Interviewer: How does a nanobody grip a surface where nonpolar side chains lie among charged ones? That is the problem posed by this type II toxin-antitoxin system RelE/ParE family toxin from Sphaerotilaceae.

The target sequence is: MRARWTREARAQLKHQVHYLAERNRQAADRLYLDAHAAADLIARHPEFGRPIDPRVREWGIGREKRYLLRYVPKALVVDIVEFWHTAQERSLPA

The starting nanobody is: QVQLVESGGGLVQAGGSLRLSCAASGSTLSNYSMGWYRQAPGKQRELVAAIFLAGSAFYADSVKGRFTLSRDNAKNTVYLQMNSLKPEDTAVYYCNVLGSDEYWGQGTQVTVSS

Structure prediction before any mutation:
Amino acid sequence: MRARWTREARAQLKHQVHYLAERNRQAADRLYLDAHAAADLIARHPEFGRPIDPRVREWGIGREKRYLLRYVPKALVVDIVEFWHTAQERSLPA
Amino acid sequence: QVQLVESGGGLVQAGGSLRLSCAASGSTLSNYSMGWYRQAPGKQRELVAAIFLAGSAFYADSVKGRFTLSRDNAKNTVYLQMNSLKPEDTAVYYCNVLGSDEYWGQGTQVTVSS
């Protein structure tokens, strides 16, 4: 099974990497690589993420799970549908 | 070509501790997310822990709170500290680049007696 990033999720990742790069280029590079490594891991093990509804699972990136990756397992691919920083979503219901 | 050598396994009584090492040659481990895997007799190889470039770690539920993954970039080595060992942890332990099927070493045997 392979990971497939939606247009929205790719844009969200690029946004977060760019934002972080303005403060710490090295950390931004690590985030980019870790996001793709995580996507590859969950494509091989879709069951590792936490289910948040019948279709969508969630994977935390970072020691404090500062970034979240949401995905939908499908027959031949895992769709990466969302990527965001948890501080931006702290006031919203999970 | 990346070559990975696991060490630090052995026989230990339940409740004991071991520290496994994964040393690399042919590449710099700090450029890769790394995983520790284990395979017990008659079972499939399973991911036990992973460390990402930013330092975040994943632990399987069966080992969370007992195992700690770390890396020493100066020694080009990743470690798995295993505490409160149980007979169920008995397996051959392997390290690899996370998600790779290519760089399996010989592994290191961990045997936990009751």
């Amino acid at each position: 099974m392979r990971a497939r990033w939606t247009r929205e999720a790719r844009a969200q990742l690029k946004h977060q990497v760019h934002y972080l790069a303005e403060r710490n280029r090295q950390a931004a590079d690590r985030l980019y690589l870790d996001a793709h490594a995580a996507a590859d891991l969950i494509a091989r093990h879709p069951e590792f993420g936490r289910p948040i509804d019948p279709r969508v699972r969630e994977w935390g990136i970072g020691r404090e799970k500062r970034y979240l990756l949401r995905y939908v397992p499908k027959a031949l691919v895992v769709d990466i549908v969302e990527f965001w920083h948890t501080a931006q979503e702290r006031s919203l219901p999970a | 070509q990346v070559q990975l050598v696991e060490s630090g396994g052995g026989l230990v009584q339940a409740g004991g501790s071991l520290r496994l090492s994964c040393a690399a040659s042919g590449s710099t481990l700090s450029n890769y997310s790394m995983g520790w895997y284990r395979q017990a007799p008659g079972k499939q190889r399973e991911l036990v822990a992973a460390i990402f470039l930013a330092g975040s770690a994943f632990y399987a539920d069966s080992v969370k709170g007992r195992f700690t993954l770390s890396r020493d970039n100066a020694k080009n080595t990743v470690y798995l500290q295993m505490n409160s060992l149980k007979p169920e942890d008995t397996a051959v332990y392997y390290c690899n680049v996370l998600g790779s099927d290519e760089y399996w070493g010989q592994g290191t045997q961990v045997t936990v007696s009751s």

Designer: It must cover the greasy parts without burying unpaired charges. Every structure and binding effect here is a computed estimate, untested by experiment. Numbering runs sequentially along each chain, without an antibody scheme, and all edits are in the binder.

Interviewer: Take alanine 57 to threonine with leucine 98 to isoleucine. Ala57 has no steady contact, and Leu98, in CDR3, rests on target Leu41. Does the pair disrupt association?

Designer: No, predicted association improves greatly, and this becomes the working design. Ile98 covers target Ala37 as well as Leu41, Thr57 grazes target Lys65, and binder Asp101 gains a salt bridge to target Arg44. Fuller nonpolar coverage may help, but neither edit is isolated.

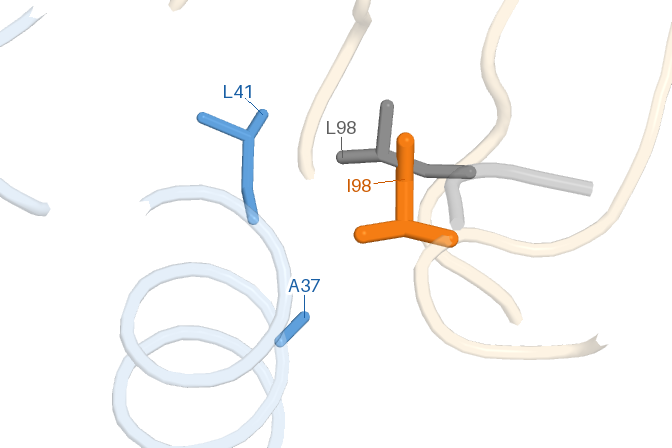
Leucine 98 to isoleucine beside target Ala37 and Leu41, with the old side chain gray, the new one orange and target residues blue. Here and below, any dashes link polar atoms that lie close in one sampled model; the text goes by what most predictions agree on, which may be fewer bonds.

Interviewer: Phe58, in CDR2, lies against target Phe48 and Trp59. Say we engineer phenylalanine 58 to lysine. Gain, loss or no real change?

Designer: A large predicted loss, so Phe58 stays. No reliable pose emerges; a charged side chain probably suits this aromatic patch poorly.

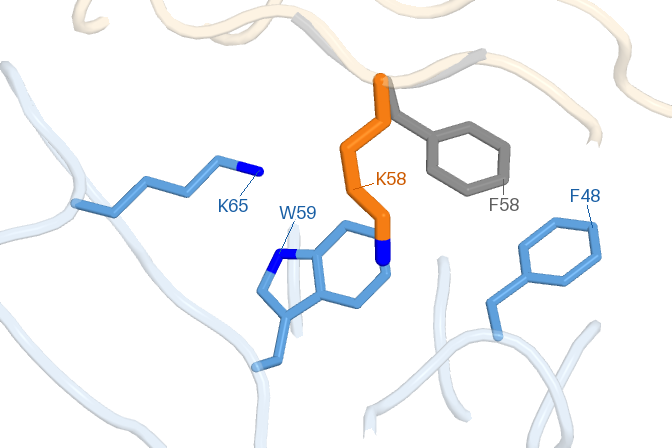
Phenylalanine 58 to lysine, laid onto the earlier pose, near target Phe48, Trp59 and Lys65.

Interviewer: Describe phenylalanine 58 to valine, at that same patch.

Designer: Decline, the prediction says, so we keep Phe58. Valine still touches both aromatics, and binder Ala60 now meets target Phe48, but a small side chain presumably cannot replace the ring's broad face.

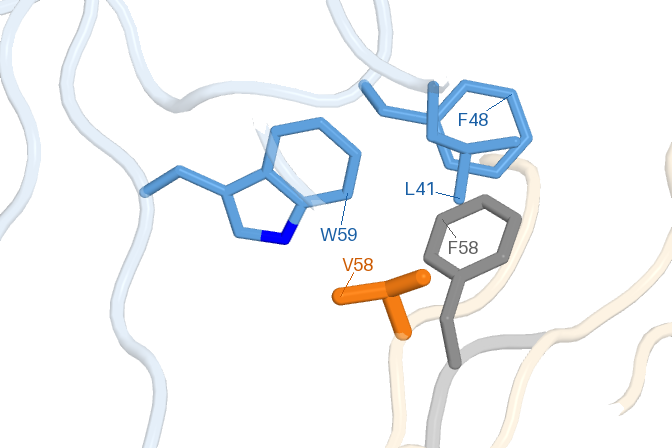
Phenylalanine 58 to valine near target Leu41, Phe48 and Trp59.

Interviewer: Rate threonine 57 to methionine with glycine 99 to arginine for affinity. Thr57 brushes target Lys65, and the Gly99 backbone hydrogen-bonds to target Arg44.

Designer: Null, by prediction, and neither is kept. Met57 finds no steady partner. Arg99 lies along target His36 and Ala37 and forms a salt bridge with Asp40. The backbone bond to Arg44 passes to binder Ile98, while Asp101 loses its bridge. Gains and losses may cancel.

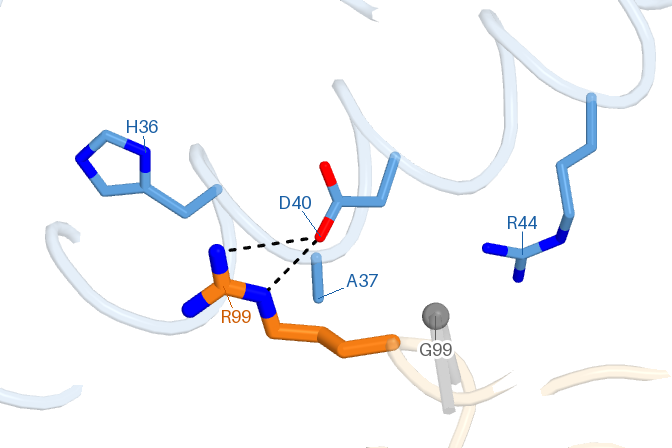
Glycine 99 to arginine near target His36, Ala37, Asp40 and Arg44.

Interviewer: Ala54, in CDR2, touches target Gly62 and hydrogen-bonds to Asp34 through its backbone. With alanine 54 to leucine, would binding get stronger?

Designer: Yes, much stronger in the model, and Leu54 joins the working design. It keeps both contacts and reaches target Arg30 and Leu31, probably covering nonpolar surface that alanine leaves open.

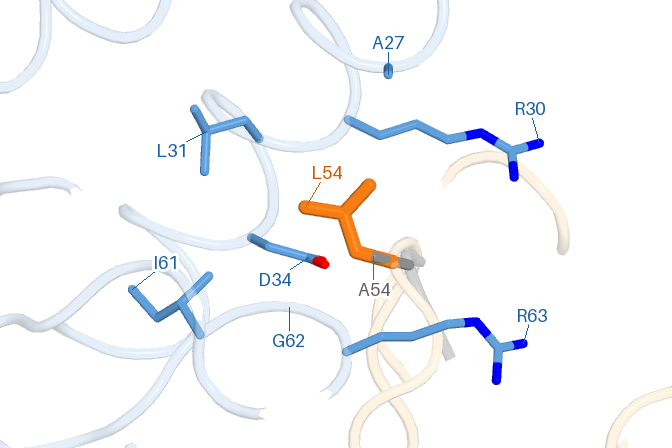
Alanine 54 to leucine among target Arg30, Leu31, Asp34 and Gly62.

Interviewer: Leu29, in CDR1, has no steady target contact. Does binding rise after leucine 29 to isoleucine?

Designer: No, predicted binding stays about flat, and Leu29 remains. Isoleucine makes no lasting contact either, which likely explains it.

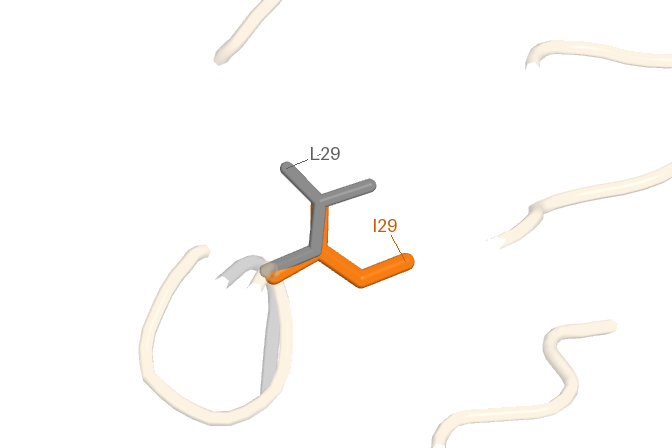
Leucine 29 to isoleucine, with no target residue close enough to draw.

Interviewer: Does serine 56 to threonine with phenylalanine 58 to leucine disrupt association? Ser56 touches target Gly62, and Phe58 covers Phe48 and Trp59.

Designer: Yes, predicted association suffers badly, and both are dropped. Thr56 hydrogen-bonds to the Gly62 backbone, and Leu58 touches target Leu41, Phe48 and Trp59. Losing the ring may again be costly, though Thr56 could contribute.

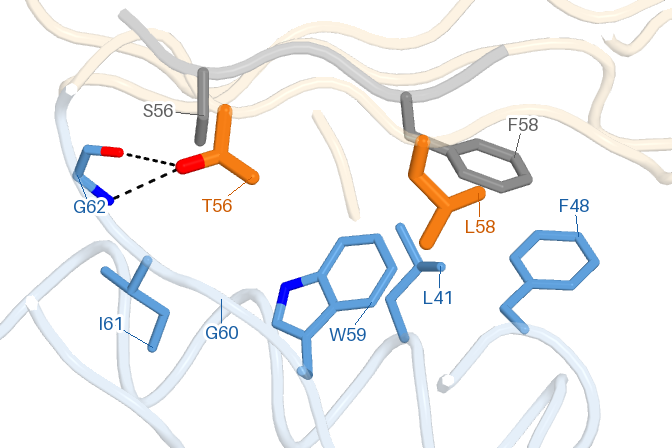
Phenylalanine 58 to leucine and serine 56 to threonine near target Leu41, Phe48, Trp59 and Gly62.

Interviewer: Leu54 meets target Arg30, Leu31 and Gly62, with its backbone bonded to Asp34. Leucine 54 to isoleucine: gain, loss or no real change?

Designer: A large computed loss, so Leu54 stays. Isoleucine retains those contacts and presses on Asp34, while binder Ser56 gains a hydrogen bond to the Gly62 backbone. The contacts don't explain the drop; branching next to the backbone may fit poorly.

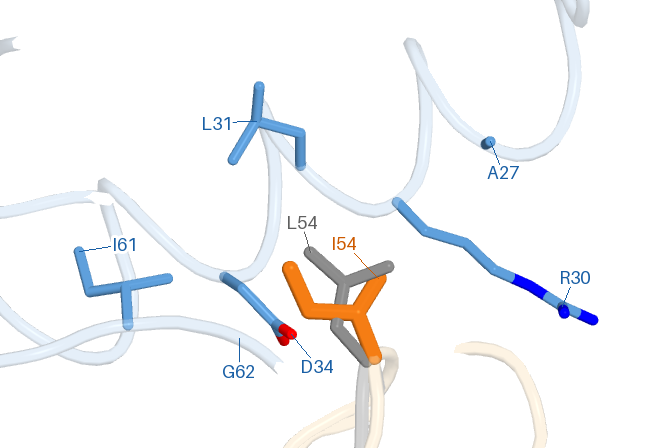
Leucine 54 to isoleucine among target Arg30, Leu31, Asp34 and Gly62.

Interviewer: A verdict on phenylalanine 52 to serine with serine 100 to glutamate? Phe52, in CDR2, spans target Asp34, Ala37, Ala38 and Trp59, while Ser100 skims Arg44.

Designer: Decline, and a steep one as predicted. The model settles on no convincing pose, and neither edit is kept. Removing the ring plausibly leaves a hollow, but the glutamate's share is unknown.

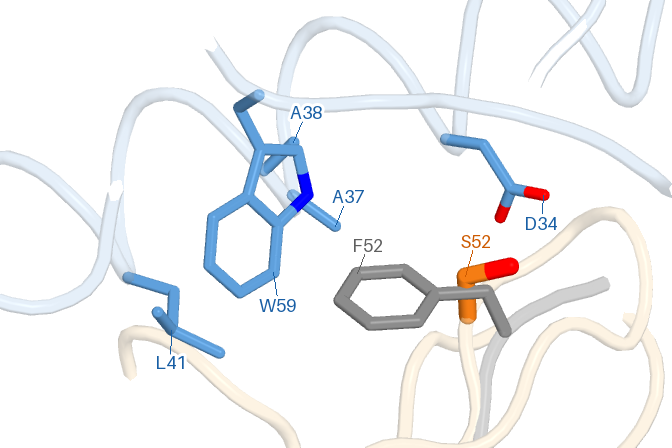
Phenylalanine 52 to serine, laid onto the earlier pose, near target Asp34, Ala37, Ala38 and Trp59.

Interviewer: Rate serine 33 to alanine with leucine 53 to isoleucine. Ser33, in CDR1, hydrogen-bonds to target Asp34. Leu53 sits against target Arg30, Leu33 and Asp34, bonding to the last through its backbone.

Designer: Positive, by prediction, and both enter the working design. Ala33 lightly touches Asp34 and Ala37, Ile53 keeps leucine's contacts, and binder Ser56 now meets target Lys65. The serine's hydrogen bond seems dispensable, though the source of the gain is unclear.

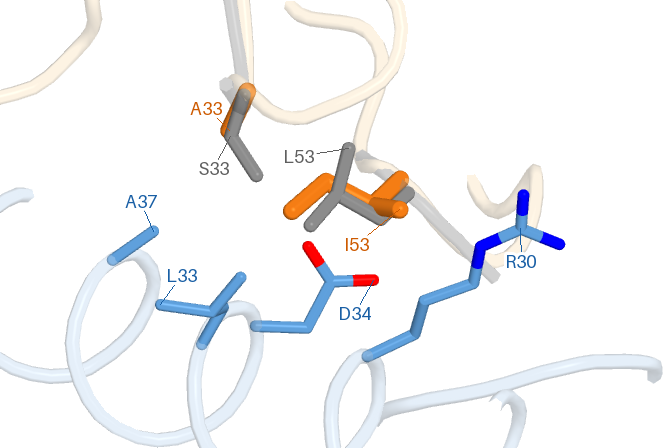
Leucine 53 to isoleucine and serine 33 to alanine near target Arg30, Leu33, Asp34 and Ala37.

Interviewer: Would alanine 50 to leucine with phenylalanine 52 to tyrosine strengthen binding? Ala50 grazes target Leu41, which Phe52 now touches along with Asp34, Ala37, Ala38 and Trp59.

Designer: No, modelled binding weakens sharply, and both are discarded. There is no trustworthy pose. Extra bulk could crowd the site, or the hydroxyl could be buried without a partner.

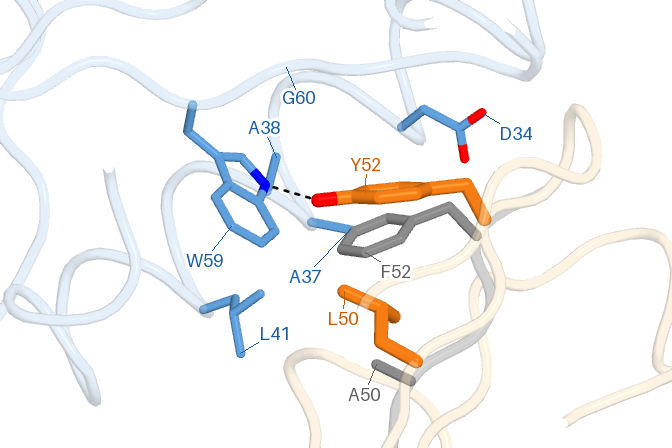
Phenylalanine 52 to tyrosine and alanine 50 to leucine near target Asp34, Ala37, Ala38, Leu41 and Trp59.

Interviewer: Does binding rise after phenylalanine 52 to isoleucine alone, against those same residues?

Designer: No, predicted binding falls steeply, again without a dependable pose, so Phe52 remains. Being nonpolar is apparently not enough; the flat ring probably bridges the target helix and Trp59.

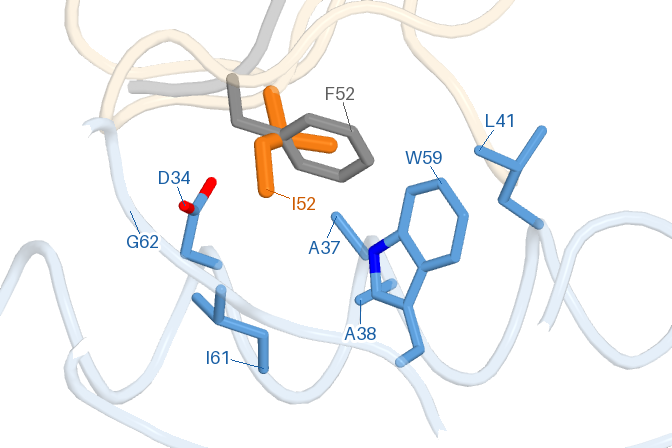
Phenylalanine 52 to isoleucine near target Asp34, Ala37, Ala38, Leu41 and Trp59.

Interviewer: Does leucine 54 to methionine with threonine 57 to serine disrupt association? Leu54 lies on target Arg30, Leu31 and Gly62, and Thr57 brushes Lys65.

Designer: No, predicted association is about the same, and the working design stands. Met54 keeps leucine's contacts, backbone bond included, and rests on target Asp34. Ser57 has no steady partner, and binder Ser56 loses Lys65. Methionine, like leucine, is unbranched near the backbone, which may suit this spot.

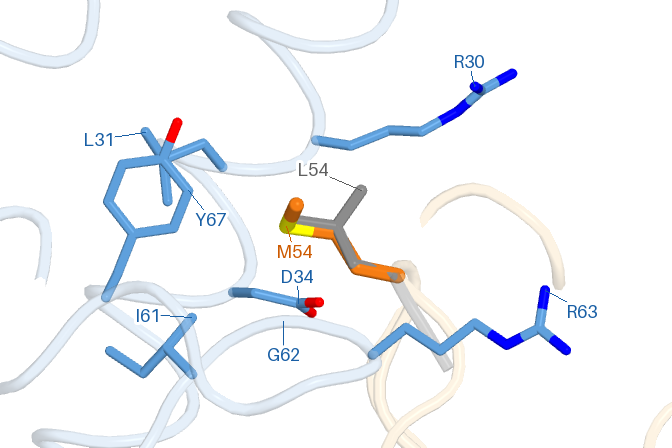
Leucine 54 to methionine among target Arg30, Leu31, Asp34 and Gly62.

Interviewer: Gly99 has its backbone bond to target Arg44. Glycine 99 to tyrosine: gain, loss or no real change?

Designer: A predicted loss, so Gly99 stays. Tyrosine lies on target Ala37 and Asp40, but that bond goes, as does binder Ser56's contact with Lys65. Unlike arginine, it offers no salt bridge that might compensate.

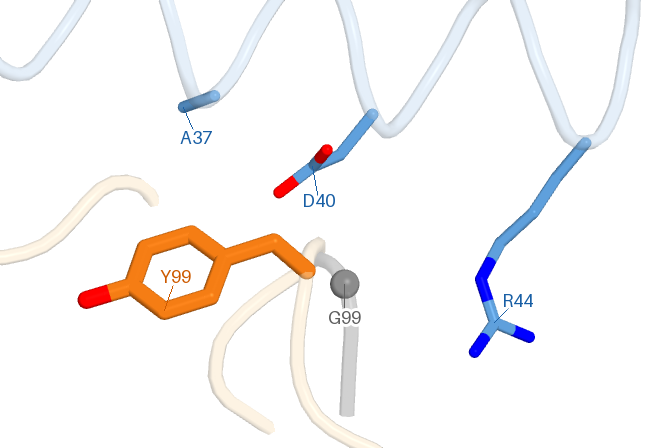
Glycine 99 to tyrosine near target Ala37, Asp40 and Arg44.

Interviewer: A verdict on serine 56 to threonine with isoleucine 98 to leucine? Ser56 touches target Lys65, and Ile98 covers Ala37 and Leu41.

Designer: Decline, in the model, and neither is adopted. Thr56 hydrogen-bonds to the target Gly62 backbone, Leu98 reaches only Leu41, and binder Leu47 loses that same residue. Thinner nonpolar coverage is a plausible cause, but the edits aren't separated.

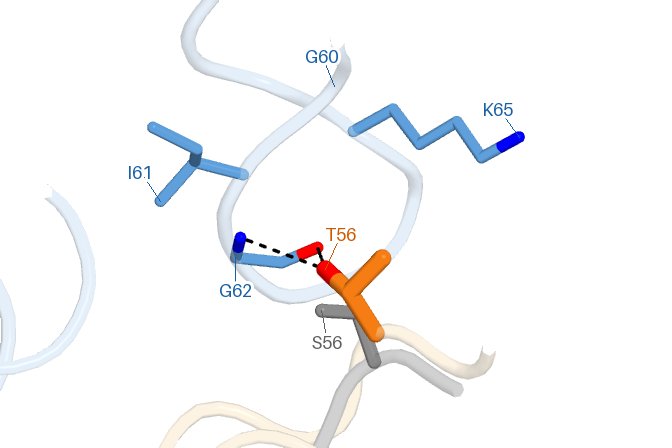
Serine 56 to threonine near target Gly62 and Lys65.

Interviewer: Rate alanine 33 to proline with glycine 99 to arginine. Ala33 skims target Asp34 and Ala37, and the Gly99 backbone holds Arg44.

Designer: Strongly negative, by prediction, so both are left out. Pro33 rests on Ala37 and Arg99 pairs with target Asp40, but binder Phe52 loses Leu41 and Ser56 loses Lys65. Arginine was tolerated earlier, so proline's rigidity is suspect, though the surrounding sequence differs.

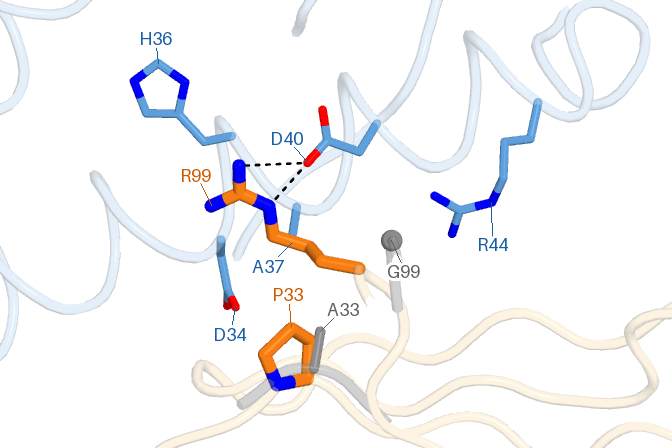
Glycine 99 to arginine and alanine 33 to proline near target Asp34, Ala37, Asp40 and Arg44.

Interviewer: Which candidate comes out best overall?

Designer: The working design with Ala33, Ile53, Leu54, Thr57 and Ile98. It is predicted to bind far better than the start, with a confidently modelled interface.

Its sequence is: QVQLVESGGGLVQAGGSLRLSCAASGSTLSNYAMGWYRQAPGKQRELVAAIFILGSTFYADSVKGRFTLSRDNAKNTVYLQMNSLKPEDTAVYYCNVIGSDEYWGQGTQVTVSS

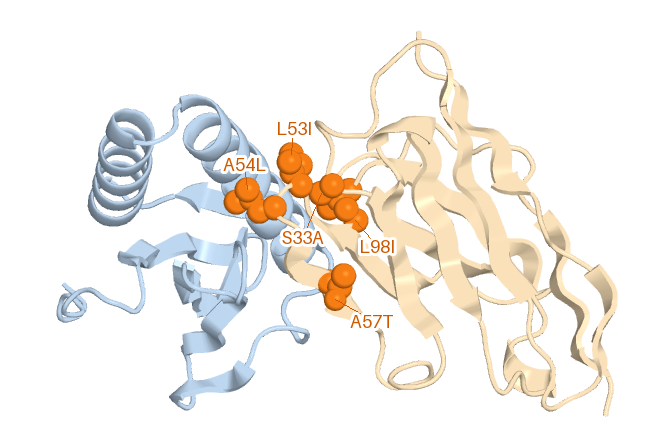
The whole final complex, with the target pale blue, the binder pale orange and side chains that differ from the start as orange spheres.

Interviewer: So what does this target want from a binder?

Designer: The predictions favor nonpolar side chains of particular shapes. Phenylalanine at 52 spans target Ala37, Ala38, Leu41 and Trp59, and another at 58 covers Phe48 and Trp59. Leucine, or perhaps methionine, at 54 reaches Arg30 and Leu31. Binder Ile53 lies on target Leu33, while Ile98 and framework Leu47 cover Leu41. For polar anchors, the binder's backbone at 53 and 54 bonds to target Asp34, and its Gly99 and Asp101 hold Arg44.

The predictions argue against replacing either phenylalanine, and against isoleucine at 54 or tyrosine at 99. Proline at 33 and threonine at 56 are doubtful, though seen only alongside other edits. An added salt bridge or hydrogen bond does not by itself promise better predicted binding.